Substitutions in a minibinder directed at a bacterial molybdenum-pterin-binding protein

The target was a bacterial molybdenum-pterin-binding protein, or possibly one domain of it.

Target sequence: MIEAKISFINSHEGINLIEFTNEIQKFYMLSLELDENIKIHQKVNLSFKSTECLIHKERLNTSFINEFYVKIEAIFQGKIITIVRVKNEFCIFEAQISTKAFNNLNLTTNECIYVYINPSSLFIKEYLC

The site included a strand running from L30 to L32, followed by an acidic loop, E33 to E36. It also took in target residues E13 to I15, S47 to S50, S120, and a strand from F123 to K125. The binder was a helical miniprotein of 63 residues.

Starting sequence: MTLLELYEEAKKTQDKSAYRAFARAFEREMRRADFDSLSPERSALLDEMQAWGFANASPILSQ

Predicted starting complex, target first:
Amino acid sequence: MIEAKISFINSHEGINLIEFTNEIQKFYMLSLELDENIKIHQKVNLSFKSTECLIHKERLNTSFINEFYVKIEAIFQGKIITIVRVKNEFCIFEAQISTKAFNNLNLTTNECIYVYINPSSLFIKEYLC
Amino acid sequence: MTLLELYEEAKKTQDKSAYRAFARAFEREMRRADFDSLSPERSALLDEMQAWGFANASPILSQ
Repeated sequence: MIEAKISFINSHEGINLIEFTNEIQKFYMLSLELDENIKIHQKVNLSFKSTECLIHKERLNTSFINEFYVKIEAIFQGKIITIVRVKNEFCIFEAQISTKAFNNLNLTTNECIYVYINPSSLFIKEYLC
Repeated sequence: MTLLELYEEAKKTQDKSAYRAFARAFEREMRRADFDSLSPERSALLDEMQAWGFANASPILSQ
């Protein structure tokens, strides 16, 4: 989970793009509804599915505009599924990818990589005081 | 009504109120979901609902 606060809200005809900041970088979430707690300066915990991570060794210019530069802390390789635990100064999370993709990417522990999350896959897990 | 029932009602009627009831229920489910334990079928259904919601928000809510 990632602690951040709402810094901008762009809404048009029931479609909302919500921007967050944690003083280091920005995050973006698409939403079909704004509830009463979604307002500028509202603190939140952000989350996403471990299966929705796009991993690449180099920076991409991509529509998945939530970019995380992270170090691989641990790799749990299975026959079909590999779990990659990553961290940086503000987050720790697990990415679940196919072992075929893991092998193709040639990932190693302690390597720094990029993880991308679609704005439609980012969500507010909880509101903070 | 369940999220699935609200989704199907919104698709059937194309009403603003049905759409908004669906959208509220969908966003509520997204906040409460344990995504790493969802069945492939449930995950695919939520993806379908999300895609439909974004594609139809403007046509329905702008009428």

All structures and binding outcomes described here were computed predictions, not experimental measurements. Each round modified the best sequence so far, called the working design. The starting sequence could not be placed reliably on the target.

(1) The first round tested R24->K in the binder's second helix, where the arginine had no dependable contacts to assign. The substitution was expected to leave affinity essentially unchanged. Exchanging one positive side chain for another left the binding mode unresolved, and R24 was retained.

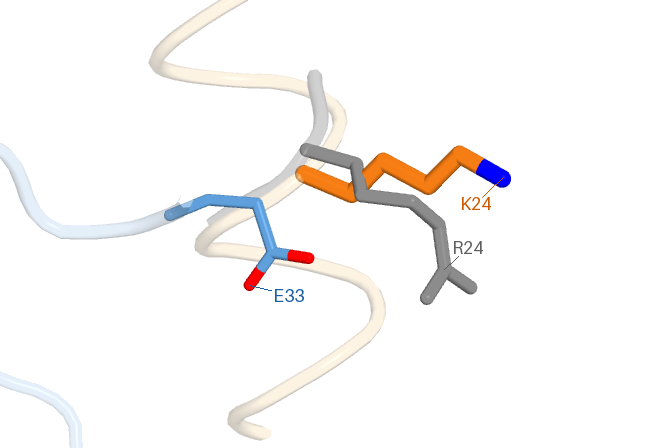
R24->K near target E33, with the old side chain in gray, the new one in orange and target residues in blue. Each close-up shows one of several predicted models, with close polar atoms joined by dashes; a bond that most other predictions lack is treated as absent in the text.

(2) F35->L altered the loop after the second helix, still without a defined interface for the old residue. It was expected to enhance affinity greatly and gave the new working design. The binder now had a defined placement, with L35 resting against target F48 and K49. A smaller, more flexible hydrophobic side chain may have fitted this surface more readily than a rigid ring.

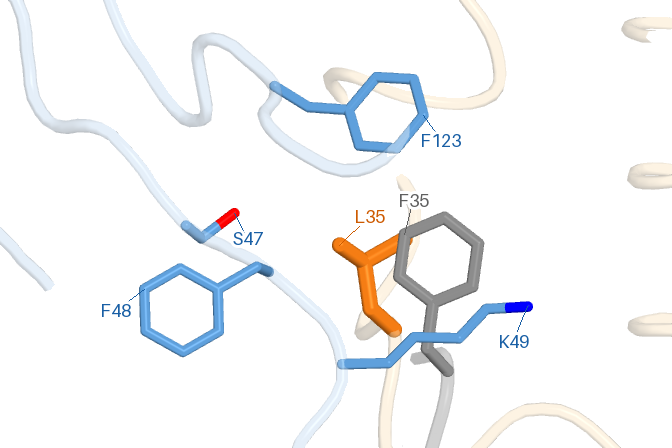
F35->L with target S47, F48, K49 and F123.

(3) E27->N + R31->G changed the second helix. Binder E27 had lain along target S31, L32 and E33, hydrogen bonding to the L32 backbone, while R31 had formed a salt bridge with target D35 and contacted I124, K125 and Y127. A large enhancement of affinity was expected, and both substitutions were carried forward. N27 hydrogen bonded to the backbone of target L32 and E33 and met L34, whereas G31 only grazed I124 and K125. Binder R20 and R24 both gained salt bridges to target E33. Removing a long side chain may have let the helix settle into a better position, although the two contributions were not separated.

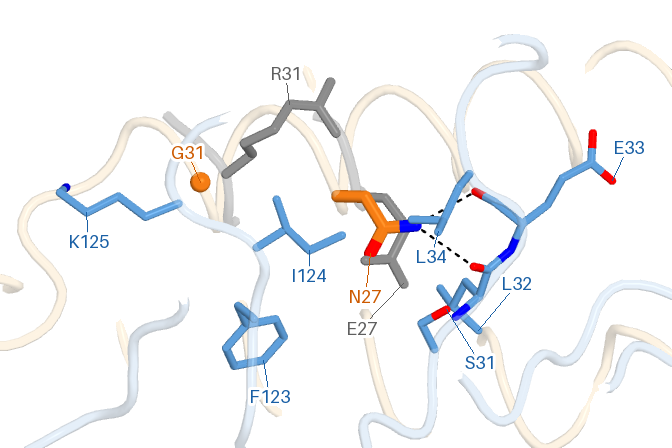
E27->N + R31->G with target S31 to L34 and F123 to K125.

(4) A33->V + R42->E + D47->T involved the loop and third helix. Binder A33 had brushed target K125, R42 had no persistent partner, and D47 had formed a salt bridge with target K49. The combination was expected to enhance affinity and became the working design. V33 made a backbone hydrogen bond to K125, while neither E42 nor T47 held a contact. The branched valine may have steadied the loop, though it was not tested alone. The salt bridge was apparently dispensable in this combination.

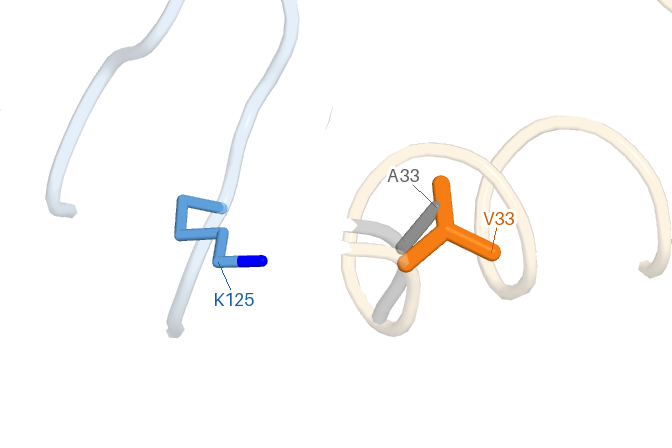
A33->V beside target K125.

(5) Next came R24->Y + L35->D + S58->K. Binder R24 had stretched along target E33 to E36, with salt bridges to both glutamates. L35 had contacted target S47, F48 and K49, and S58 had hydrogen bonded to E13. These substitutions were expected to reduce affinity sharply. Y24 still lay against the acidic loop but formed no salt bridges, the aspartate at binder position 35 made only glancing contacts, and binder D36 lost its hold on target S50. A new salt bridge from K58 to target E13 probably could not offset the lost charge pairing and hydrophobic contact.

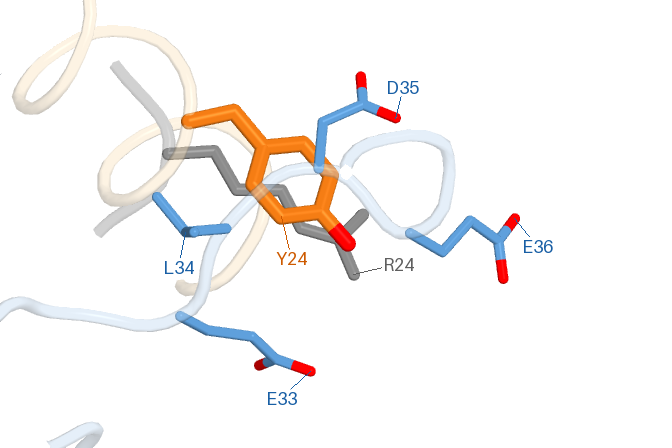
R24->Y with target E33, L34, D35 and E36.

(6) R24->N + F26->R replaced the same arginine, paired with target E33 and E36, and a phenylalanine lying against target L32. Affinity was expected to fall steeply, and the variant could not be positioned reliably. Losing a positive charge at the acidic loop and placing one beside a leucine were both plausible causes.

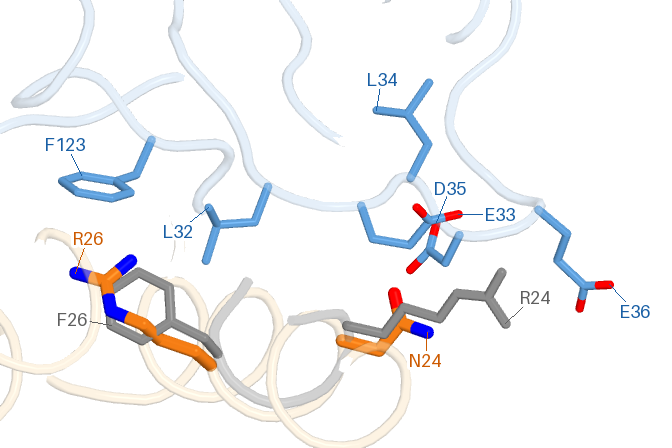
R24->N + F26->R with target L32 to E36 and F123.

(7) A23->K lengthened a second-helix residue that had sat against target L32. This single substitution was expected to reduce affinity greatly, and no dependable binding mode remained. The close approach to L32 probably left little room for a long, charged side chain, even with acidic residues nearby.

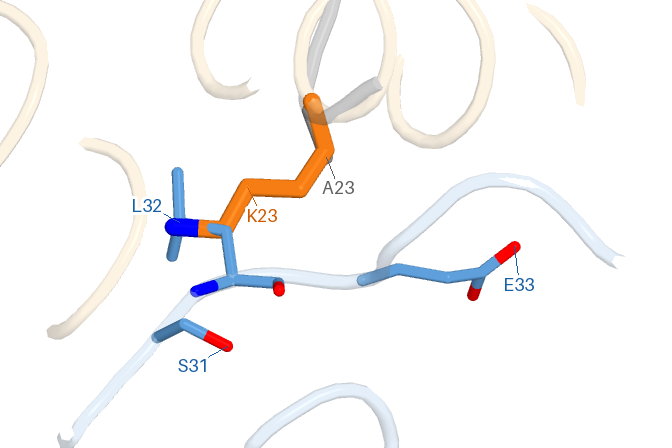
A23->K, laid onto the earlier design's pose, with target S31, L32 and E33.

(8) In A23->P + N27->D + F54->L, all three original residues had touched target L32. Binder N27 had also bonded to the E33 backbone, and F54, in the third helix, had covered target I15, L30 and S31 as well. A severe reduction in affinity was expected, and the placement became uncertain. Proline could have distorted the helix, aspartate brought negative charge toward the acidic loop, and leucine offered less surface than phenylalanine. Their individual costs remained unknown.

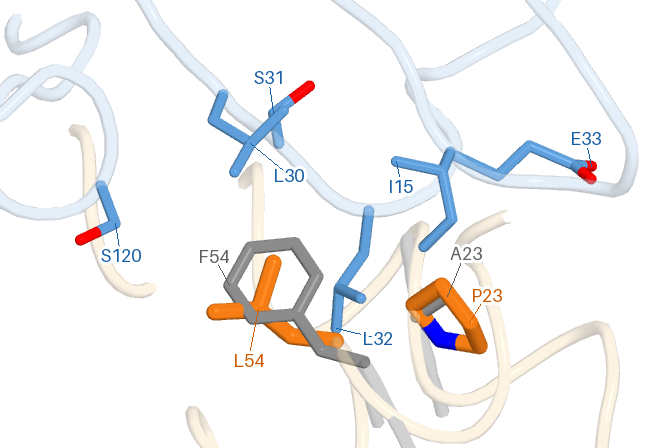
F54->L + A23->P, laid onto the earlier design's pose, with target I15, L30 to E33 and S120.

(9) L35->I exchanged the loop leucine, which had rested on target S47, F48 and K49, for its isomer. It was expected to reduce affinity. I35 kept K49 and reached target F123 but gave up S47 and F48. Together with the earlier phenylalanine, this suggested that shape mattered here as well as hydrophobicity, with leucine's branching farther from the backbone giving the better fit.

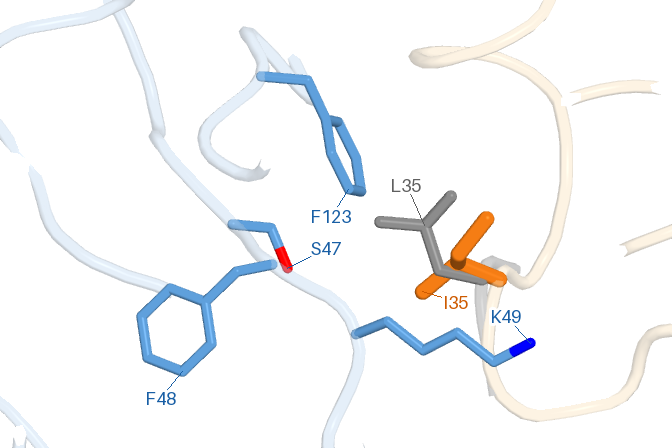
L35->I with target S47, F48, K49 and F123.

(10) R28->E + G53->Y + F54->L spanned two helices. Binder R28 had formed a salt bridge with target D35, G53 had skimmed L32, and F54 had covered I15 and L30 to L32. The set was expected to reduce affinity heavily, and no reliable complex emerged. Charge reversal opposite D35, crowding by tyrosine and the loss of the aromatic ring at position 54 could each have contributed.

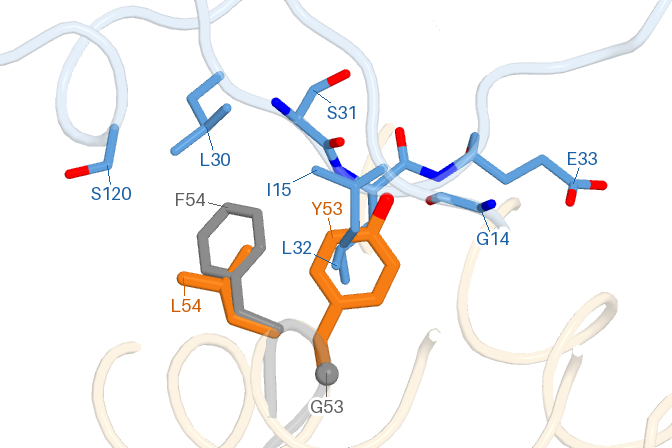
F54->L + G53->Y, laid onto the earlier design's pose, with target G14, I15, L30 to E33 and S120.

(11) Q50->M + F54->Y changed two third-helix residues. Binder Q50 had hydrogen bonded to the backbone of target S120, and F54 had lain on I15 and L30 to L32. Affinity was expected to be much reduced. Y54 kept those contacts and added hydrogen bonds to the L30 and S31 backbone, while M50 traded the S120 bond for contact with target F123. Binder F22 lost target L32, and L35 shifted from S47 toward F123. The new bonds may not have repaid the lost one or the disturbance to neighboring contacts.

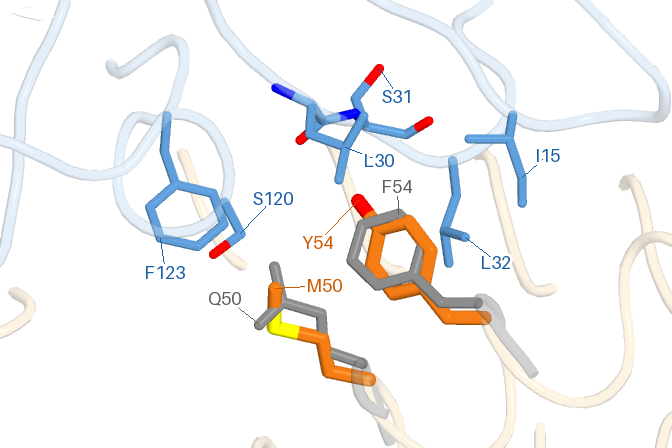
F54->Y + Q50->M with target I15, L30 to L32, S120 and F123.

(12) K12->R concerned a first-helix lysine with no lasting target contact. No appreciable change in affinity was expected, and the lysine stayed. R12 likewise found no partner, as might be anticipated for a conservative exchange away from the interface.

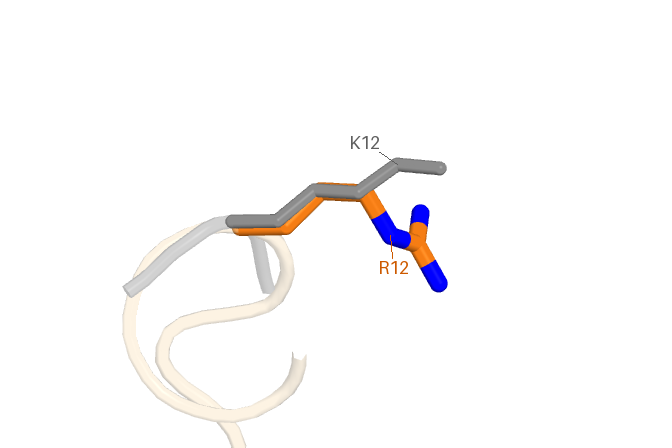
K12->R, with no target residue close enough to be drawn.

(13) N27->E restored the starting residue where asparagine had bonded to the backbone of target L32 and E33 and touched L34. Affinity was expected to stay about the same, so N27 remained. E27 kept the L32 bond and lay against target S31, L32 and L34. Binder L35 gained a backbone hydrogen bond to target K49 as S43 lost its own bond to that residue. This tolerance hinted that the third round's gain owed more to R31->G, although the surrounding sequence had since changed.

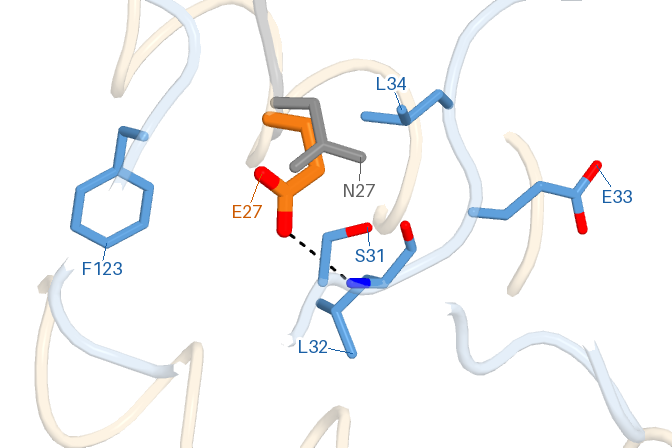
N27->E with target S31 to L34 and F123.

(14) L61->H altered the end of the third helix, where leucine had only lightly touched target E13, G14 and E33. It was expected to reduce affinity greatly. H61 made no sustained contact, but the loss of such faint interactions did not explain so large an effect.

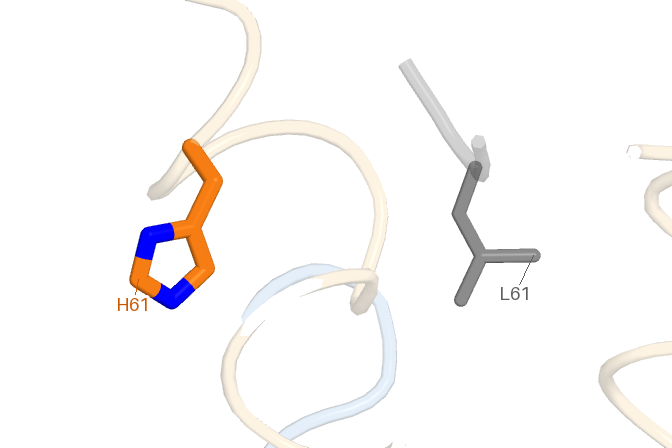
L61->H, with the old binder laid onto the new pose and no target residue close enough to be drawn.

(15) R24->I + D34->N + S58->Q replaced the binder arginine paired with target E33 and E36, a loop aspartate brushing K125, and the serine bonded to E13. The expected result was reduced affinity. N34 behaved much like the aspartate, but I24 only skimmed the acidic loop and Q58 lost the hydrogen bond. Binder A23 gained contact with target E33, which probably did not compensate for the missing polar interactions.

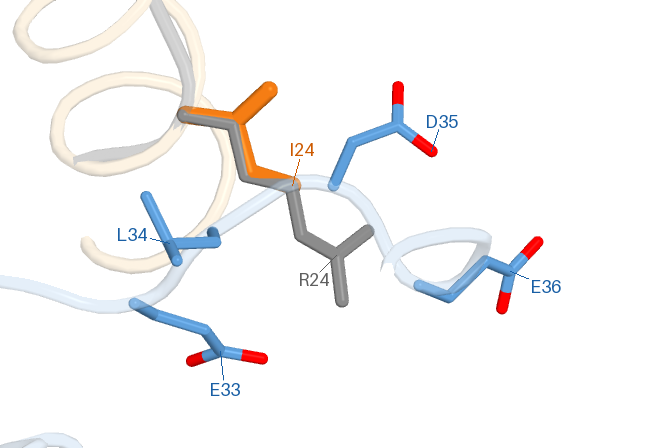
R24->I with target E33, L34, D35 and E36.

(16) N27->F put an aromatic ring where asparagine had hydrogen bonded to the backbone of target L32 and E33. A large reduction in affinity was expected, with no trustworthy placement of the binder. Unlike asparagine and glutamate, phenylalanine could not hydrogen bond through its side chain, and its bulk may also have obstructed the approach.

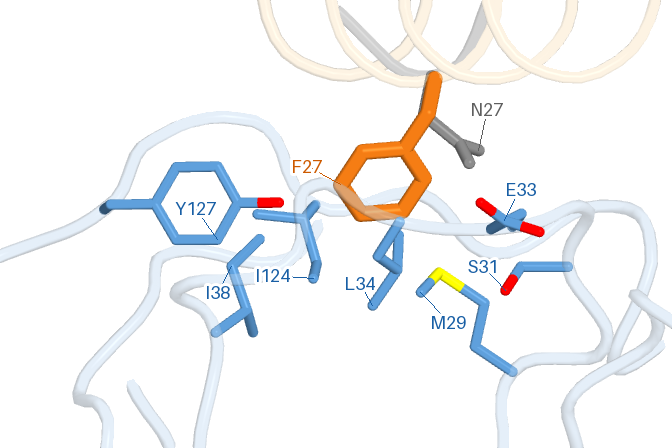
N27->F, laid onto the earlier design's pose, with target M29, S31, E33, L34, I38, I124 and Y127.

(17) L61->K returned to the leucine that grazed target E13, G14 and E33. This substitution was expected to reduce affinity strongly. K61 formed no lasting contact with either glutamate, and binder R24 lost its contact with target D35. Since histidine had fared similarly, the leucine may have supported the binder's own fold, though the interface contacts could not establish this.

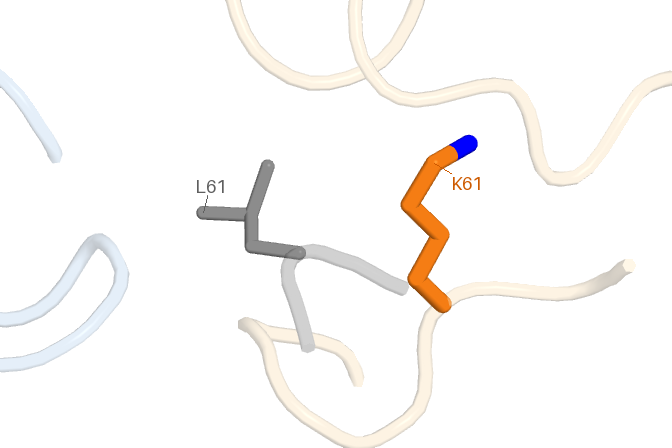
L61->K, with the old binder laid onto the new pose and no target residue close enough to be drawn.

The best design overall was the one reached in round 4, carrying E27->N + R31->G + A33->V + F35->L + R42->E + D47->T. It had a well-defined modelled interface and was expected to bind far more strongly than the starting sequence.

Final sequence: MTLLELYEEAKKTQDKSAYRAFARAFNREMGRVDLDSLSPEESALLTEMQAWGFANASPILSQ

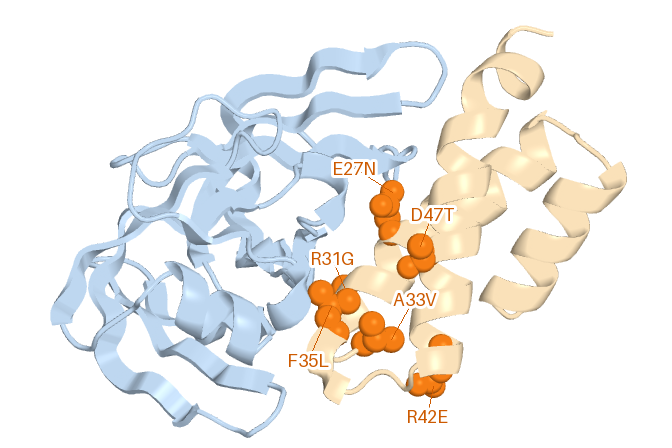
The final complex, with the target in pale blue, the binder in pale orange and side chains differing from the start as orange spheres.

Taken together, the predictions favored a hydrophobic cluster around target L32, formed by binder F22, a small A23, F26 and F54, with F54 and A57 also covering target I15. Beside it, they favored positive side chains at binder positions 20, 24 and 28 facing the acidic loop, and asparagine or glutamate at position 27 to bond with the target backbone. Farther along, binder M30 met target F123, G31 and V33 made backbone hydrogen bonds to K125, and leucine best suited position 35 against target S47 to K49. Polar binder residues D36, S43, Q50 and S58 completed the interface by bonding to target S50, K49, S120 and E13, respectively.

The clearest substitutions to avoid were lysine at binder position 23, phenylalanine at 27, phenylalanine or isoleucine at 35, and histidine or lysine in place of L61. Variants that removed the positive charge at 24 or 28, or replaced F54, were also predicted to bind less well, although each carried other substitutions that could have shared the cost.